A tryptophan at the start of a β-strand marks this site on a STAS domain-containing protein from Streptomyces. The strand carries a second tryptophan at its far end, and beside it runs a helix bearing valines and charged side chains. The binder is a nanobody.

Target sequence: MWVIRLWGDFDAHSIHVVERVSYEVLRSSVAPVVFDLRQVTFVNTALLNHLIALRLHRRVGLVGADRLMRLMIEVSGAALPVFVDLAAARSALSADEAPEA

Starting nanobody: QVQLVESGGGSVQAGGSLRLSCAASGSISSTYRMAWFRQAPGKGREGVAVISGDGSYFDAVKGRFTISQDNAKNTLYLQMNSLKPEDTAMYYCAAVFYLSGRGYRILDISDDYWGQGTQVTVSS

All structures here are computed, so every effect on binding is a prediction and not a measurement. Residues are numbered sequentially along each chain, not by an antibody scheme.

In the starting design, the binder's CDR3 loop lies along the strand, forming backbone hydrogen bonds with target Met1, Val3, Arg5, Trp7 and Asp9. Binder Ile106 sits between strand and helix, several binder side chains gather around target Trp2, and binder Asp111 forms a salt bridge with target Arg90.

## Round 1: Beside the helix

Phe97Leu, in the binder's CDR3, is predicted to boost binding greatly. The phenylalanine rests against target Glu24, while the leucine touches both Glu24 and Val21, a turn away on the helix. A smaller, more flexible hydrophobic side chain probably fits this surface better than a rigid ring. This variant becomes the working design.

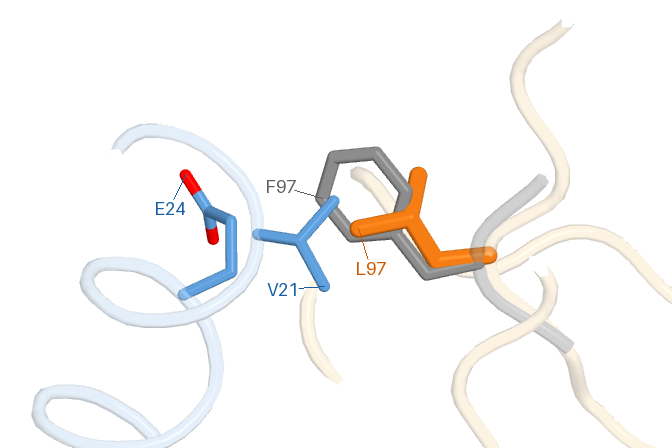
Phe97Leu beside target Val21 and Glu24, with the old side chain in gray, the new one in orange and the target's residues in blue. Here and below, any dashes link polar atoms that lie close in one sampled model; a bond that most other predictions lack is treated as absent in the text.

## Round 2: Along CDR3

Together, Val96Gly, Gly103Asn and Ile109Val make predicted binding stronger. Binder position 96 has no lasting target contact before or after, and positions 103 and 109 keep their backbone hydrogen bonds to target Asp9 and Val3, respectively.

The differences appear elsewhere. Binder Phe37 and Phe58 now meet target Arg5 and Trp7, while binder Thr31 and Tyr113 leave target Glu24 and Trp2. The nanobody may be settling differently on the strand, though no single mutation can be credited. All three are carried forward.

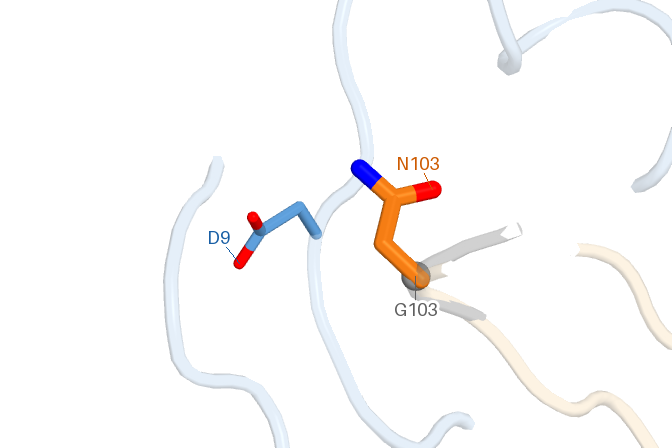
Gly103Asn, shown with target Asp9.

## Round 3: Threonine on the strand

Leu107Thr is predicted to diminish binding sharply. Binder Leu107 pairs its backbone with target Arg5 and lays its side chain against target Trp7. With threonine, no reliable bound arrangement emerges. Threonine could make the same backbone bond, so the likely cost is the loss of leucine's larger hydrophobic surface. Leu107 stays.

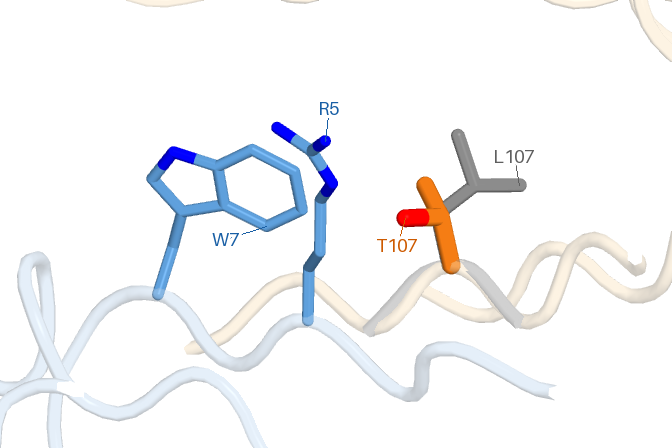
Leu107Thr, shown with target Arg5 and Trp7.

## Round 4: Lysine on the strand

With Leu107Lys, predicted binding is much weaker. Again the nanobody cannot be placed with confidence, leaving no new contacts to inspect. Lysine has the length that threonine lacks but ends in a charge, which suggests that the surface by target Arg5 and Trp7 favors a nonpolar partner. The working design is unchanged.

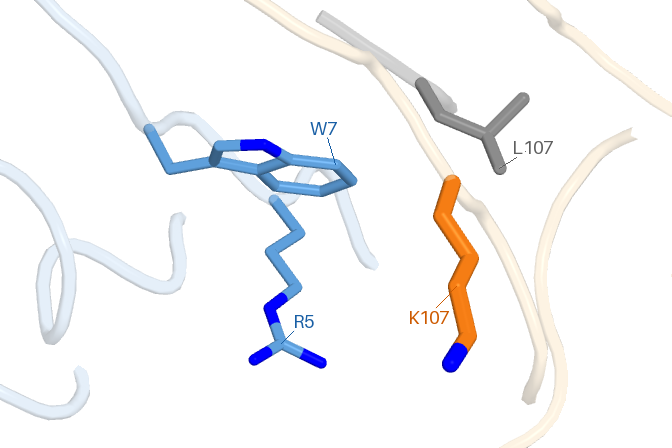
A close-up of Leu107Lys and target Arg5 and Trp7.

## Round 5: Between strand and helix

Asp108Ala is predicted to boost binding. The binder's aspartate lies among target Trp2, Ile4 and Val21, and alanine keeps the contacts with Trp2 and Ile4. Shielding a carboxylate from water without a charged partner is costly, so removing it from these hydrophobic surroundings plausibly explains the gain. Ala108 joins the working design.

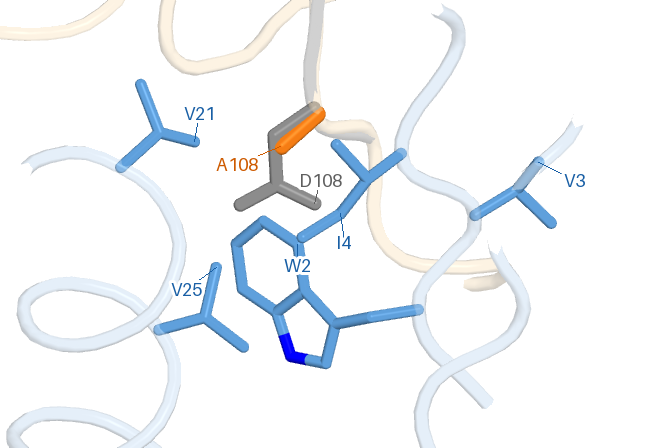
Asp108Ala, shown with target Trp2, Val3, Ile4, Val21 and Val25.

## Round 6: Arginine at position 108

Ala108Arg makes predicted binding far weaker. Like alanine, arginine touches target Trp2 and Ile4, but it also reaches Val21 and Val25 on the helix, hydrogen bonds to the Val21 backbone and forms a salt bridge with Glu24. Meanwhile binder Leu97 loses target Glu24, and binder Leu99 loses target Val21. Crowding these neighbors and bringing a charge into a hydrophobic patch may outweigh the added bonds. Alanine is retained.

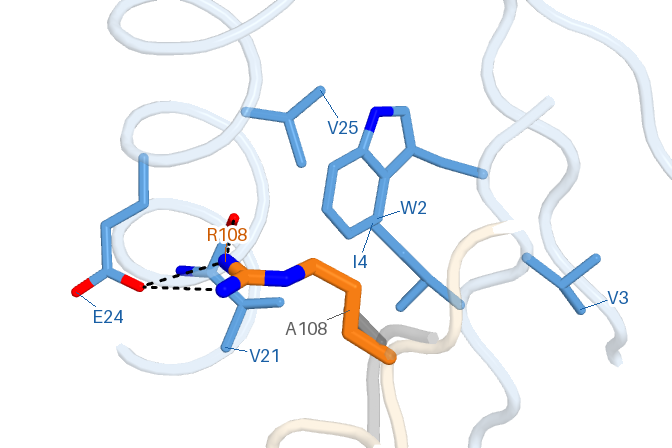
Ala108Arg among target Trp2, Ile4, Val21, Glu24 and Val25.

## Round 7: A tyrosine in CDR1

Tyr32Ser is predicted to diminish binding. In the working design, the tyrosine only grazes target Trp2, and serine makes no persistent contact. So small a difference does not readily explain the result, although the ring might help support the binder's own loops. Tyr32 stays.

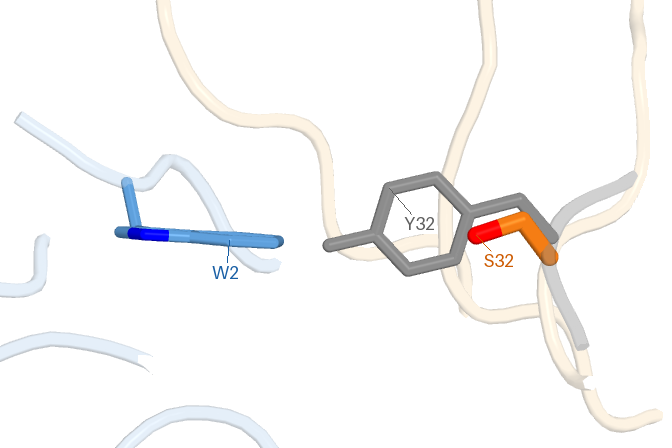
A close-up of Tyr32Ser and target Trp2.

## Round 8: Facing the helix and Trp2 of the target

Combining Leu97Tyr, Leu99Gly and Ser110Ile leaves predicted binding much weaker. Where binder Leu97 touches target Glu24, tyrosine also reaches Trp2, Val25 and Ser28, with a hydrogen bond to the last. Binder Leu99 lies against target Arg20 and Val21, whereas glycine merely brushes that stretch of helix. Isoleucine at 110 keeps serine's contact with target Trp2.

Binder Tyr32 and Asn103 also gain contacts, with target Trp2 and Asp9. Losing Leu99's cover of the helix could outweigh these additions, but the effects cannot be separated. None of the mutations is kept.

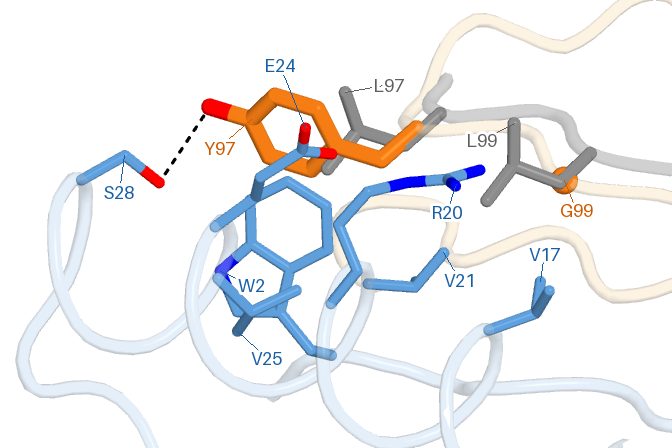
Leu97Tyr and Leu99Gly, shown with target Trp2, Val17, Arg20, Val21, Glu24, Val25 and Ser28.

## Round 9: Asparagine by the target loop

Tyr104Asn leaves predicted binding about the same. The binder's tyrosine contacts target Phe10, Ser14 and Val17. Asparagine instead touches Gly8 and Phe10 and hydrogen bonds to the Asp9 backbone, while binder Leu97 gains target Trp2 and Val25. The new interactions may offset the loss of the ring. The working design keeps tyrosine.

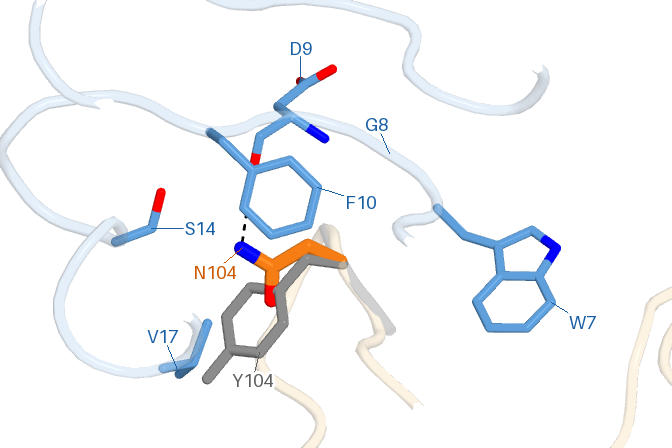
Tyr104Asn near target Gly8, Asp9, Phe10, Ser14 and Val17.

## Round 10: Aspartate at position 110

Ser110Asp has little effect on predicted binding. Both side chains lie against target Trp2, and aspartate adds a hydrogen bond to it. That bond may only repay the cost of drawing the carboxylate away from water. Ser110 remains.

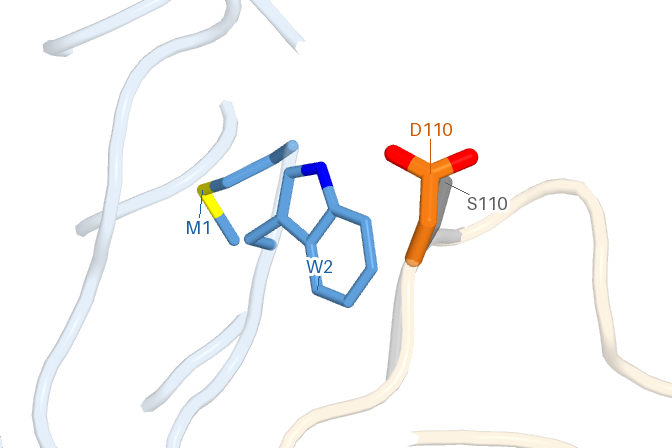
Ser110Asp beside target Met1 and Trp2.

## Round 11: Across CDR2 and CDR3

Phe58Val, Leu97Ile and Tyr104Phe together are predicted to diminish binding greatly. In the binder's CDR2, valine loses the contact that Phe58 makes with target Trp7. Isoleucine at 97 keeps target Glu24 and adds Trp2 and Val21, while phenylalanine at 104 keeps target Phe10 and Val17 but loses Ser14. The missing aromatic contact with Trp7 is a plausible cause, though this round does not isolate it. The combination is set aside.

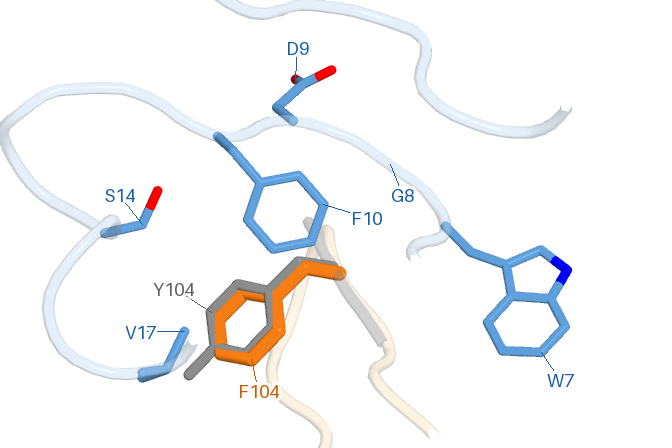
Tyr104Phe, one of this round's mutations, shown with target Trp7, Phe10, Ser14 and Val17.

## Round 12: Tryptophan by the target loop

With Tyr104Trp, predicted binding is essentially unchanged. The larger ring retains target Phe10 and Val17 and gives up Ser14, while binder Asn103 gains a hydrogen bond to target Asp9. The extra aromatic surface appears to find no new partner. Tyr104 stays.

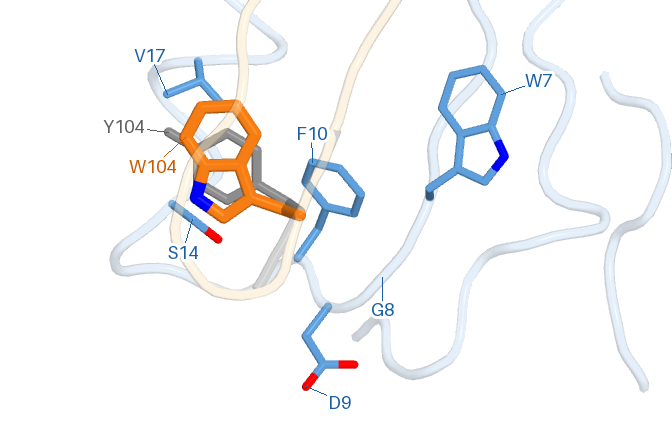
Tyr104Trp near target Asp9, Phe10, Ser14 and Val17.

## Round 13: The strand-pairing segment

With Asn103Arg, Arg105Tyr and Ala108Phe, predicted binding is far weaker. In the working design, binder Asn103 and Arg105 bond to the backbone of target Asp9 and Trp7, Arg105 also leans on Trp7, and binder Ala108 meets target Trp2 and Ile4. The variant yields no dependable model of the complex. Crowding at 108 would agree with the arginine result there, but either other mutation could contribute. All three are dropped.

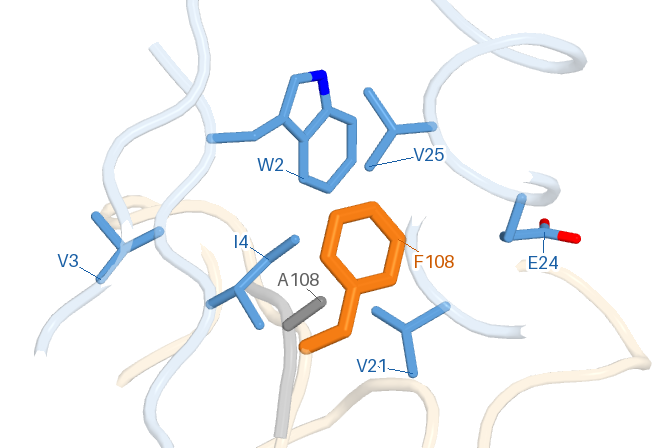
Ala108Phe, shown with target Trp2, Ile4, Val21, Glu24 and Val25.

## Round 14: Positions 58, 104 and 110

The set Phe58Ile, Tyr104Val and Ser110Phe is predicted to diminish binding substantially. Isoleucine at 58 loses target Trp7. Valine at 104 keeps tyrosine's partners, and phenylalanine at 110 touches target Met1 as well as Trp2. Binder Leu97 gains target Trp2, but binder Phe37 and Asp111 no longer rest against target Arg5 and Met1. Replacing Phe58 again accompanies a large loss, which is suggestive without proving the cause. The working design stands.

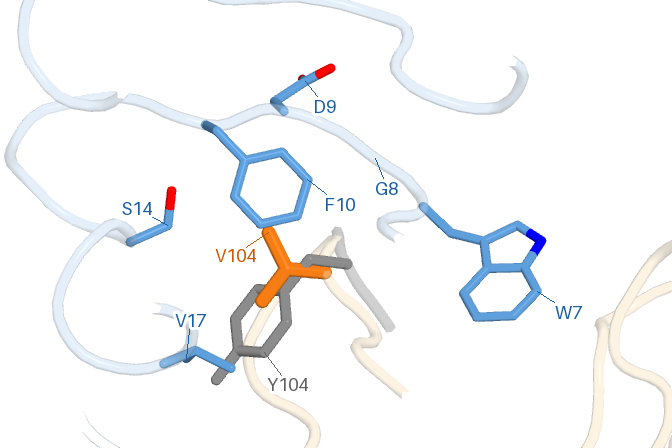
Tyr104Val beside target Phe10, Ser14 and Val17.

## Round 15: Phenylalanine by the target loop

On its own, Tyr104Phe leaves predicted binding about level. Phenylalanine keeps the contacts with target Phe10, Ser14 and Val17, and binder Asn103 adds a hydrogen bond to target Asp9. The hydroxyl seems dispensable, which points to Phe58Val, Leu97Ile or a combined effect as the source of the loss in round 11. Tyrosine is retained.

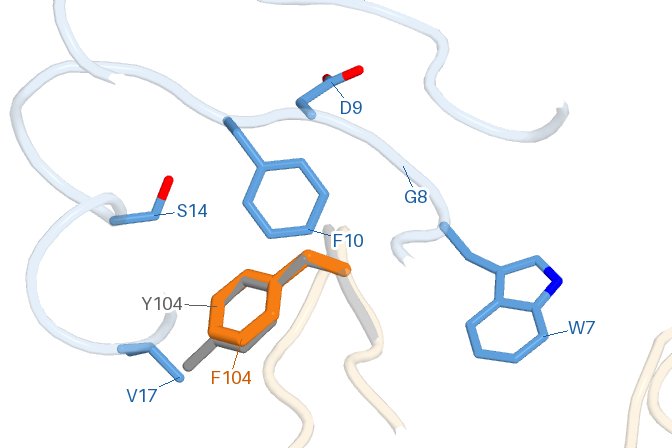
A close-up of Tyr104Phe and target Asp9, Phe10, Ser14 and Val17.

## Round 16: A ring against the helix

Leu99Phe makes no appreciable difference to predicted binding. Like leucine, phenylalanine covers target Arg20 and Val21, and it also reaches Val17. Either hydrophobic side chain appears to serve on this face of the helix. Leu99 stays.

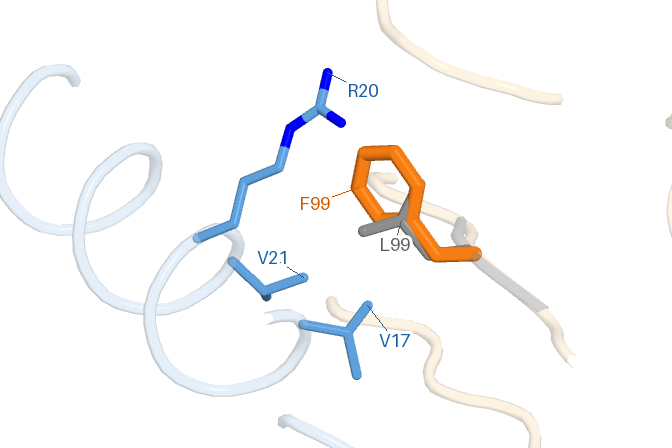
Leu99Phe beside target Val17, Arg20 and Val21.

## The resulting design

The best design overall is the one from round 5, carrying Val96Gly, Phe97Leu, Gly103Asn, Asp108Ala and Ile109Val. Its predicted binding is far stronger than that of the starting nanobody, and its interface is modeled with confidence.

Final sequence: QVQLVESGGGSVQAGGSLRLSCAASGSISSTYRMAWFRQAPGKGREGVAVISGDGSYFDAVKGRFTISQDNAKNTLYLQMNSLKPEDTAMYYCAAGLYLSGRNYRILAVSDDYWGQGTQVTVSS

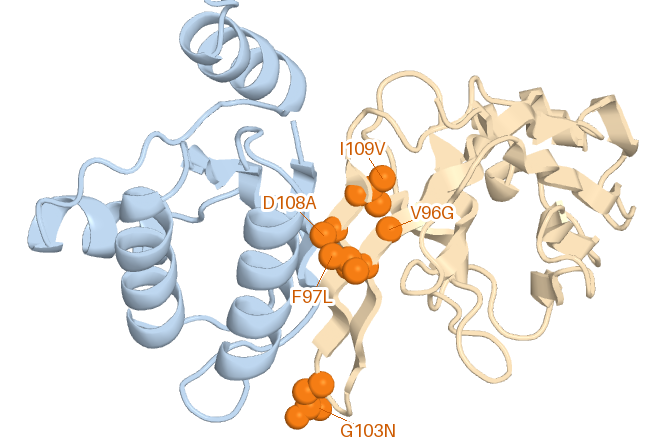
The whole final complex, with the target pale blue, the binder pale orange and side chains that differ from the start as orange spheres.

The predictions favor a CDR3 that pairs with the target's strand and its flanking residues through the backbone of binder positions 103, 105, 107, 109 and 111. Binder Ile106 fills the space between strand and helix and Asp111 pairs with target Arg90, though neither is varied here. The clearest side-chain preferences in the binder are leucine at 97 against the helix, leucine at 107 against target Trp7, and a small, uncharged alanine at 108 beside target Trp2 and Ile4. Tyrosine is favored over serine at 32. On the less direct evidence of combined mutations, phenylalanine at 58 and a sizable hydrophobic residue at 99 are also worth keeping.

Binder position 104 accepts several aromatic rings or asparagine, and 110 accepts serine or aspartate. The predictions argue against polar or charged side chains at 107, against charge and probably bulk at 108, and against adding contacts at the expense of neighboring hydrophobic packing.